Researcher: The target is a ChrR-like cupin domain-containing protein from Piscirickettsiaceae, possibly just one domain of it: MFVIKSEDNEYVESGIDGISQSSLWDNGTNGGTSLVRLKANAYFPSHSHPGWEQAYVLAGTINVGNVTLNKGDYLFAEPGDIHDARALEDTELLVFTEKGIELLENS

The starting binder is a nanobody, numbered sequentially along the chain: QVQLVESGGGVVQPGRSLRLSCAASGSLSGIVEVGWYRQAPGKQRELVASIYIALGETNYADSVKGRFTISRDNSKNTMYLQMNSLKPEDTAVYYCYARQPVEEYDMIGLSRRYWGQGTQVTVSS

Co-folded model of the target and the binder:
Amino acid sequence: MFVIKSEDNEYVESGIDGISQSSLWDNGTNGGTSLVRLKANAYFPSHSHPGWEQAYVLAGTINVGNVTLNKGDYLFAEPGDIHDARALEDTELLVFTEKGIELLENS
Amino acid sequence: QVQLVESGGGVVQPGRSLRLSCAASGSLSGIVEVGWYRQAPGKQRELVASIYIALGETNYADSVKGRFTISRDNSKNTMYLQMNSLKPEDTAVYYCYARQPVEEYDMIGLSRRYWGQGTQVTVSS
């Protein structure tokens, strides 16, 4: 058992404009749990999922592919799913992945 | 980014063995997974074997379990696929791959898959 207090979260700029991440847990297969913050209009490029992904909207509103998610909404992405994302307002997500994600623009 | 070159493919009779090699060069920083895919004519590329670097966890397709062994030589930055008891259905182009953090971004869990050019394995009498 370990605990990370919210005041100890350390957000790091991702290099994707308007997107930052706080890593909470590394599962050893390029996955784990993180918090993701997106400023309004931030765009996360199209990516694929080697394993499953779970996301929960803690604040804000985000389009994931063609689906709009609001605060309190839950997303499950199956292995092989492909989507992009765009924040419609300042948004914060709790994200859990089995095996991370892969950018597609190089494939 | 990483660069990958396969070698060791060829034509062999059923029941024989081959060892494929995959030499890695370029930027090797942060590689999270390496492995082999294969693609038979008219089929999609399928996973054969993989290694997750951090924990050393290996994975095999059911069709190759007990016959194929994936391994690494860290001193040579080289990965191997030992293929024993080869069958005609193992005929394919074999590709090594590596998943590596993207160069453009500093986001944990975000990777890109890089491929070698492939090496042909043909199992026939």
């Amino acid at each position: 058992m370990f605990v990370i207090k919210s005041e100890d979260n350390e957000y790091v700029e991702s290099g994707i404009d308007g997107i930052s991440q706080s890593s909470l847990w590394d599962n050893g297969t390029n996955g784990g749990t993180s918090l993701v913050r997106l400023k309004a209009n931030a765009y996360f490029p199209s990516h694929s999922h080697p394993g499953w992904e779970q996301a929960y909207v803690l604040a804000g509103t985000i389009n994931v592919g063609n689906v709009t998610l609001n605060k309190g909404d839950y997303l499950f992405a199956e292995p092989g799913d492909i989507h992009d994302a765009r924040a419609l307002e300042d948004t914060e997500l709790l994200v859990f992945t089995e095996k991370g994600i892969e950018l597609l623009e190089n494939s | 980014q990483v660069q990958l070159v396969e070698s060791g493919g060829g034509v062999v009779q059923p029941g024989r063995s081959l060892r494929l090699s995959c030499a890695a060069s370029g930027s090797l920083s942060g590689i999270v997974e390496v492995g082999w895919y294969r693609q038979a004519p008219g089929k999609q590329r399928e996973l054969v074997a993989s290694i997750y670097i951090a924990l050393g966890e290996t994975n095999y397709a059911d069709s190759v379990k007990g016959r194929f062994t994936i391994s690494r030589d860290n001193s040579k930055n080289t990965m191997y696929l030992q293929m024993n008891s080869l069958k005609p259905e193992d005929t394919a182009v074999y590709y090594c791959y590596a998943r590596q953090p993207v160069e453009e971004y500093d986001m944990i869990g975000l990777s890109r898959r890089y491929w070698g050019q492939g090496t042909q394995v043909t199992v026939s009498s």

How does it sit?

Modeller: All structures and binding effects here come from computation, not measurement. Binder CDR3 runs alongside the target's I101 to L103 strand, pairing backbone to backbone, and also reaches target S14 and Q21. Its R99 and R113 form salt bridges with target E102. CDR1 and CDR2 touch the target's G28 to N30 loop.

Researcher: Call the best design so far the parent. If we introduce L110F in CDR3, should we expect the binder to improve?

Modeller: No, expect a steep decline. Binder L110 rests against target I101 and L103, while the phenylalanine candidate has no reliable pose. A rigid ring may fit this aliphatic patch poorly.

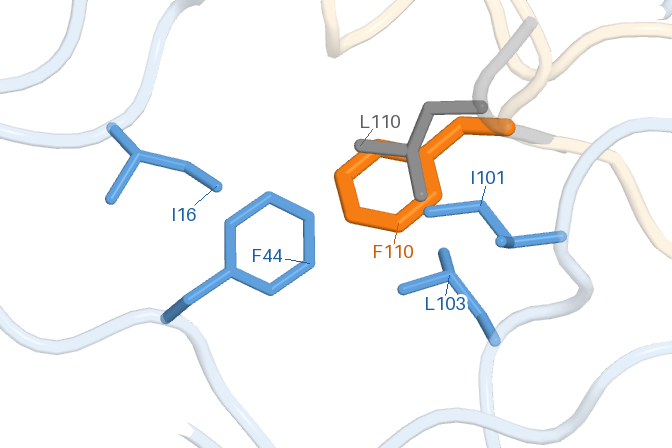
L110F beside target I101 and L103, with the old side chain gray, the new one orange and target residues blue. Here and below, any dashes link polar atoms that lie close in one sampled model; the text counts only contacts that most of the models share.

Researcher: Do D106G, I108P and S111T, all in CDR3, strengthen or weaken the predicted complex?

Modeller: They weaken it. Binder positions 106 and 111 keep their hydrogen bonds, but proline at 108 only leans on target Q21, where isoleucine made a backbone hydrogen bond. Proline lacks an amide hydrogen, a plausible cause, though that change isn't isolated.

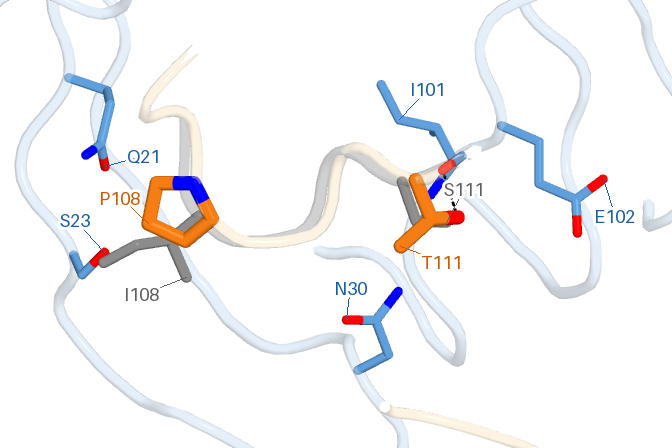
S111T and I108P with target Q21, N30 and I101.

Researcher: Does E57K in CDR2 do anything to predicted binding at all?

Modeller: Yes, it weakens it. Both glutamate and lysine merely graze target T29, so the contacts don't explain why reversing the charge hurts.

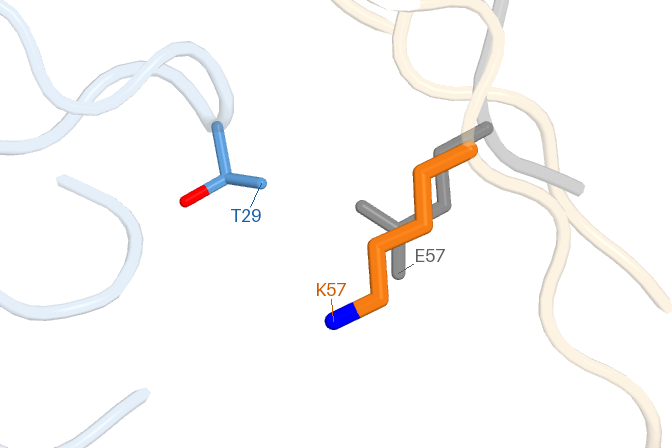
E57K next to target T29.

Researcher: Should we expect an improvement from R99Y with Y114D in CDR3?

Modeller: No, expect a large decline, with no dependable pose. Binder R99 packs against target P50, hydrogen-bonds to the target K99 backbone and pairs with target E102's negative charge. Tyrosine cannot form that salt bridge. Binder Y114 has no steady contact, but its change could contribute too.

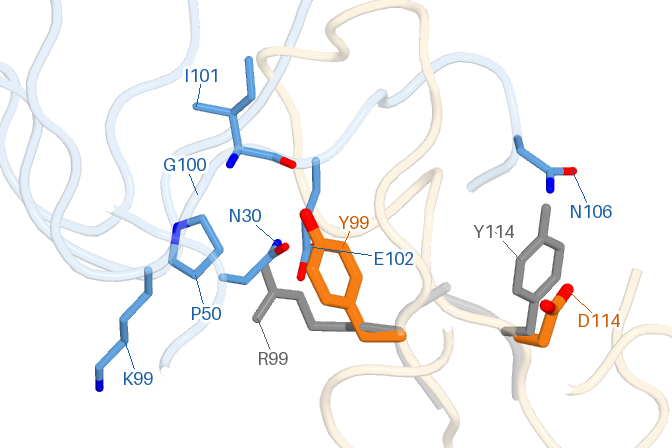
R99Y and Y114D overlaid on the parent's pose, with target P50, K99 and E102.

Researcher: Does I108Y strengthen or weaken the modelled complex?

Modeller: It strengthens it, and this candidate becomes the parent. Binder position 108 keeps its backbone bond to target Q21. The new ring lies against target D26, N30 and G31, with hydrogen bonds to D26 and the G31 backbone. Tyrosine seems to suit this polar patch by offering both a flat surface and a hydroxyl. Elsewhere, binder R112 gains packing on target L103, while binder G109 loses its bond to target N30.

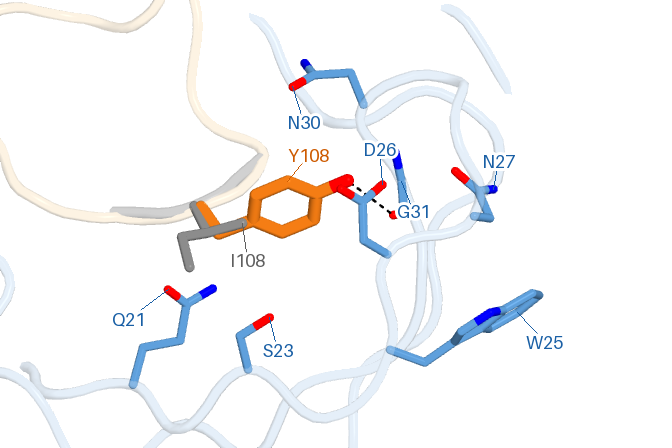
I108Y with target Q21, D26, N30 and G31.

Researcher: Does Y105R in CDR3 affect predicted binding?

Modeller: Yes, it weakens it severely, and the pose becomes uncertain. Binder Y105 covers target G15, I16 and L103, a nonpolar surface that probably suits a flexible, charged arginine badly.

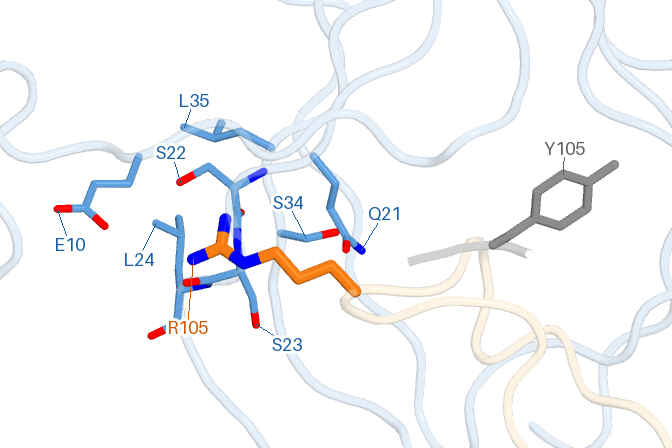
Y105R overlaid on the parent's pose, with target Q21, S23 and L35.

Researcher: If we introduce I31L in CDR1 with S111T, should we expect improvement?

Modeller: Yes, improvement is expected, and both carry forward. Binder position 31 has no steady target contact either way, and threonine at 111 keeps serine's bonds to the target I101 and L103 backbone. Binder G109 regains its bond to target N30. Threonine's preference for extended strands may help, but neither change can take the credit alone.

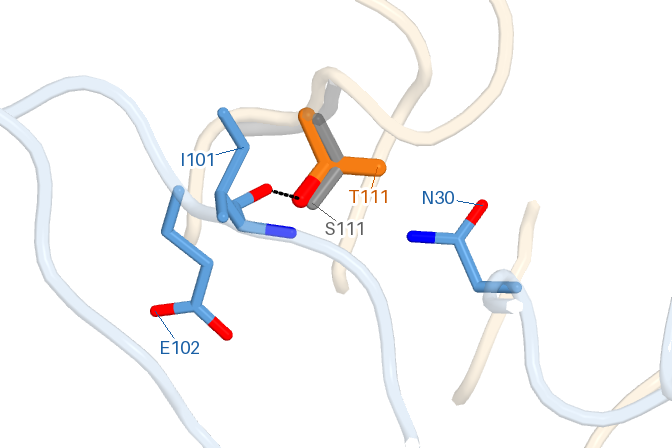
S111T near target N30, I101 and E102.

Researcher: Do V32A in CDR1, plus T111G and R112S, strengthen or weaken the predicted complex?

Modeller: They weaken it greatly, leaving no trustworthy pose. In the parent, binder V32 touches target N30, binder T111 pairs with the target strand, and binder R112 lies on target L103. Shorter side chains probably give up packing, and glycine may loosen the pairing.

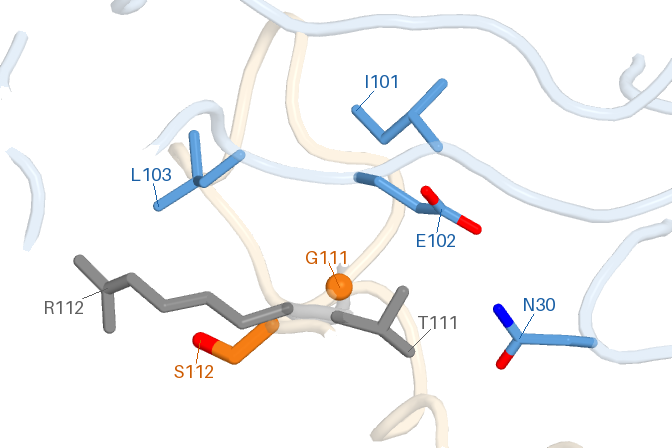
T111G and R112S overlaid on the parent's pose, with target I101, E102 and L103.

Researcher: Does L110I with R112S do anything to modelled binding?

Modeller: Yes, it weakens it sharply, and no clear pose emerges. Both original side chains press on target L103. Isoleucine is as greasy as leucine but branches closer to the backbone, and serine has little reach, so either could spoil the fit.

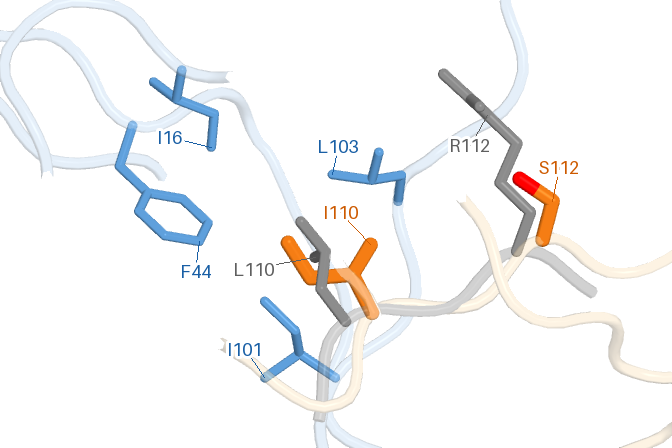
L110I and R112S with target I16, I101 and L103.

Researcher: Should we expect R99Y with Y105W to improve the binder?

Modeller: No, expect a major decline, without a settled pose. Binder position 99 again loses the charge that pairs with target E102. Tryptophan at binder 105 might be too broad for the surface by target I16, but this pair can't establish that.

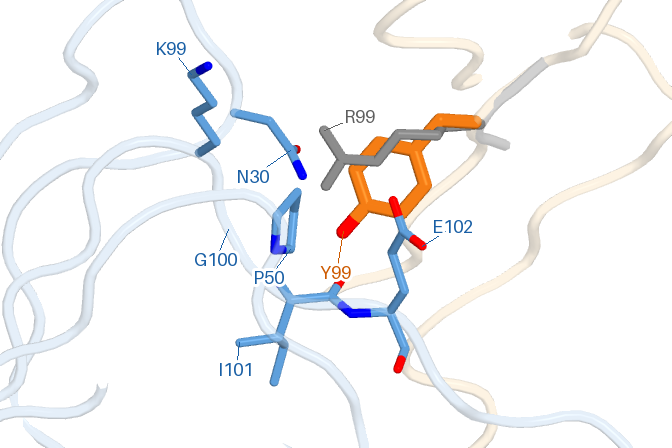
R99Y overlaid on the parent's pose, with target P50, K99 and E102.

Researcher: Do D106Y and R112F strengthen or weaken the computed complex?

Modeller: They weaken it. Binder position 106 retains its backbone bond with target S14, and phenylalanine at 112 touches target E105 as well as L103. The contacts show no obvious cause, though losing a positive charge near acidic E105 might matter.

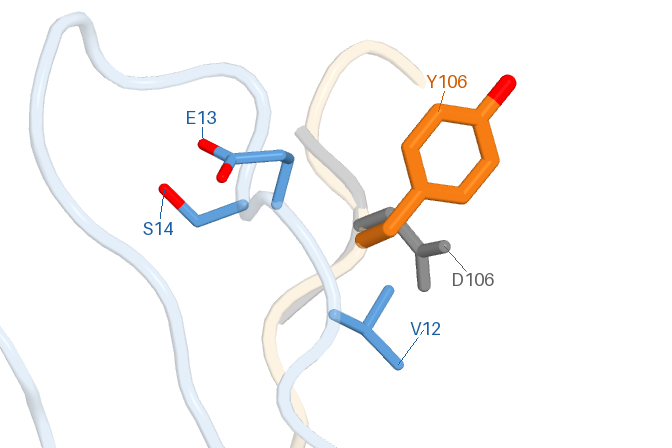
D106Y beside target V12, E13 and S14.

Researcher: Do Y108F, T111I and R112N together affect predicted binding?

Modeller: Yes, they weaken it drastically, and the placement is unreliable. Phenylalanine lacks the hydroxyl that binder Y108 can offer target D26 and G31. Isoleucine removes binder T111's hydroxyl beside target I101, and asparagine has less reach than binder R112 toward target L103. Any of these could be responsible.

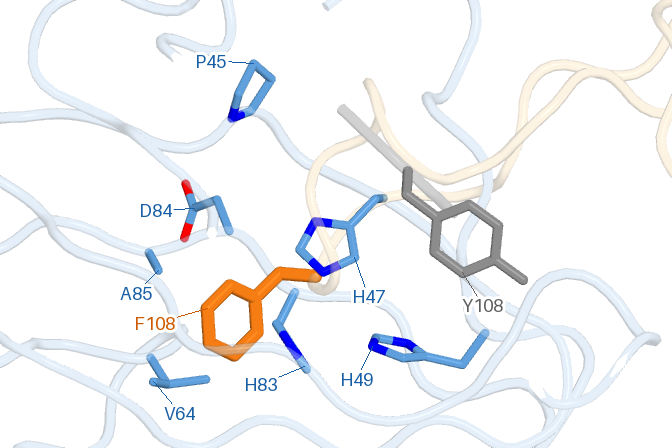
Y108F overlaid on the parent's pose, with target H47, H49 and H83.

Researcher: If we introduce L110G and R113D, should we expect a better binder?

Modeller: No, expect a much poorer one, with no convincing pose. Glycine removes the side chain covering target I101 and L103. Aspartate replaces binder R113's salt bridge to target E102 with a like charge, which probably repels it.

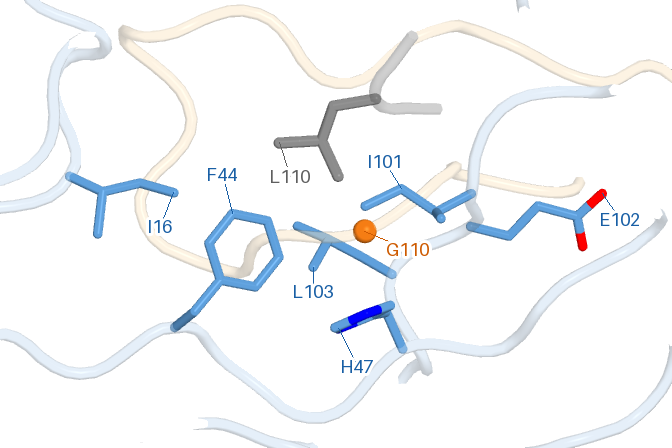
L110G overlaid on the parent's pose, with target I101, E102 and L103.

Researcher: Do L55S and E57I in CDR2, with D106N, strengthen or weaken the predicted complex?

Modeller: They strengthen it, giving a new parent. Serine at binder 55 still touches target G28 and adds a hydrogen bond to its backbone. Isoleucine at binder 57 packs against target G28 and T29, where glutamate only brushed T29. Asparagine at binder 106 preserves the backbone bond with target S14. A closer CDR2 fit is a reasonable inference, though the contributions aren't separated.

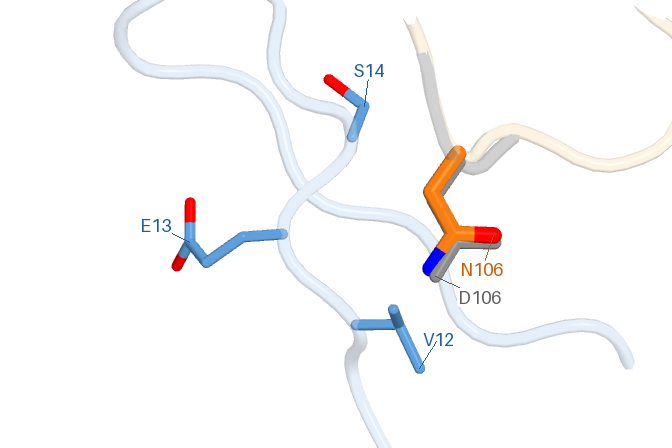
D106N beside target V12, E13 and S14.

Researcher: Do Y52H and I57T in CDR2, with G109S in CDR3, do anything to modelled binding?

Modeller: Yes, they weaken it substantially. Histidine at binder 52 still touches target T29, but threonine at 57 loses steady contact, and binder S55 lets go of target G28. Binder S109 and R99 make new contacts with target N30, while binder Y108 stops packing on it. The gains apparently don't offset the loosened CDR2.

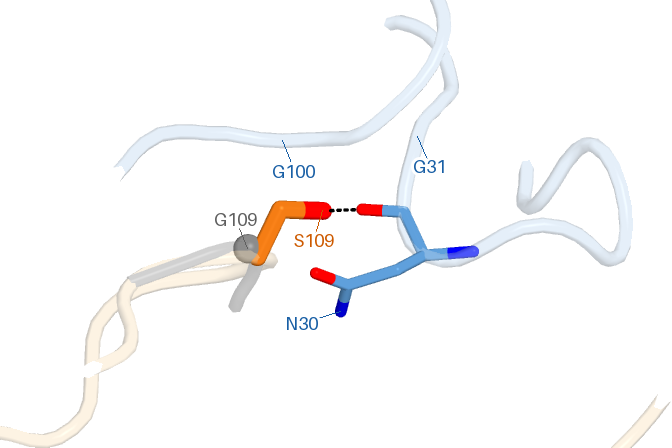
G109S with target N30, G31 and G100.

Researcher: Should we expect M107Y in CDR3 to improve things?

Modeller: No, expect no meaningful change, so methionine stays. Both side chains nestle against target S14, Q21, V36 and F44, suggesting room for either shape. With tyrosine, binder E104 also sits close to the like charge of target E105.

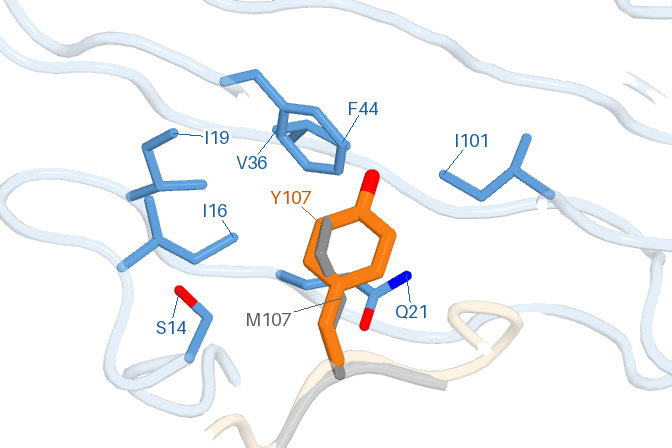
M107Y among target S14, Q21, V36 and F44.

Researcher: Does I57A with R99Y strengthen or weaken the predicted complex?

Modeller: It weakens it a great deal. Alanine at binder 57 loses the packing on target G28 and T29. Tyrosine at binder 99 touches and hydrogen-bonds to target E102, but the salt bridge and the bond to the target K99 backbone are gone. A neutral partner for E102 may be a poor substitute.

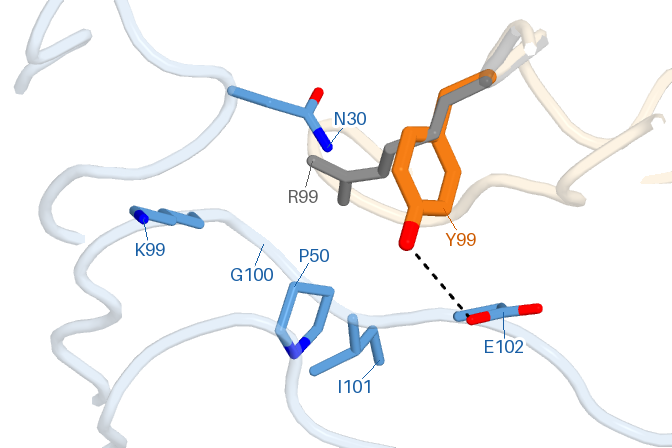
R99Y with target P50, K99 and E102.

Researcher: Does S55L with T111Y affect computed binding?

Modeller: Yes, it weakens it heavily, and the pose is in doubt. Leucine gives up the hydroxyl that can bond to target G28. Earlier parents carried leucine there and still docked, so suspicion leans toward bulky tyrosine disrupting binder position 111's pairing with target I101 and L103.

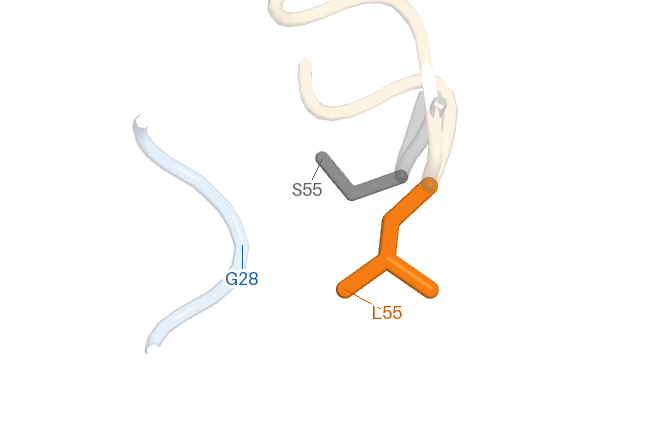
S55L overlaid on the parent's pose, beside target G28.

Researcher: If we introduce I57V, with V102F in CDR3, should we expect improvement?

Modeller: No, expect a decline. The shorter valine at binder 57 keeps target T29 but loses G28. Phenylalanine at binder 102 keeps target L103 and adds E105, yet binder R112 loses its packing on L103, perhaps crowded out by the ring.

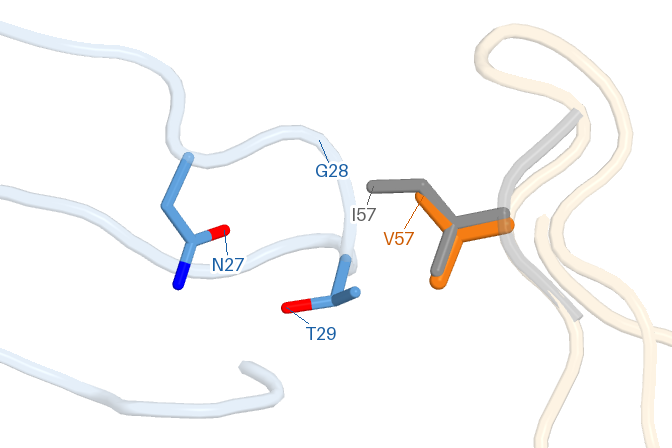
I57V beside target N27, G28 and T29.

Researcher: Which design is best overall?

Modeller: The one carrying I31L, L55S, E57I, D106N, I108Y and S111T. It is predicted to bind far better than the start, with a confidently modelled interface: QVQLVESGGGVVQPGRSLRLSCAASGSLSGLVEVGWYRQAPGKQRELVASIYIASGITNYADSVKGRFTISRDNSKNTMYLQMNSLKPEDTAVYYCYARQPVEEYNMYGLTRRYWGQGTQVTVSS

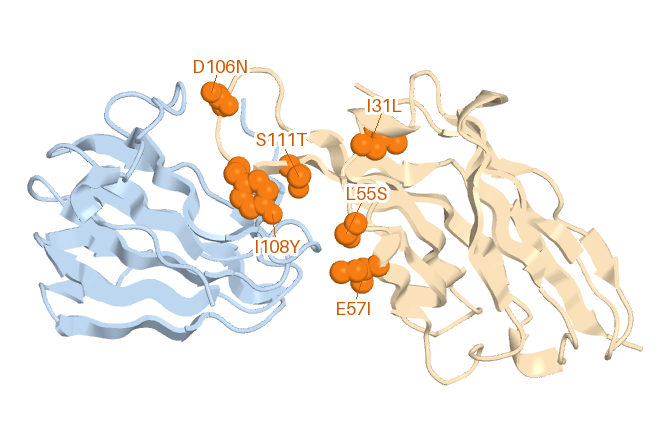
The whole final complex, target pale blue and binder pale orange, with side chains that differ from the start as orange spheres.

Researcher: What does this target want from a binder?

Modeller: The predictions favor a CDR3 that pairs its backbone with the target's I101 to L103 strand, using G109 and a small hydroxyl residue at 111. Around it, they favor binder L110 on target I101 and L103, binder Y105 over target I16, and binder Y108 against target D26, N30 and G31. Binder 107 accepts methionine or tyrosine.

With less certainty, since these changes came in groups, they favor arginines at binder 99 and 113 facing target E102, and at 112 over target L103. In CDR2, they favor serine at 55 and isoleucine at 57 against the target's G28 loop.

The clearest things to avoid are phenylalanine at binder 110, arginine at 105 and lysine at 57. Grouped changes also caution against proline at 108, glycine or bulk at 111, shorter side chains at 57, and removing the positive charges beside target E102.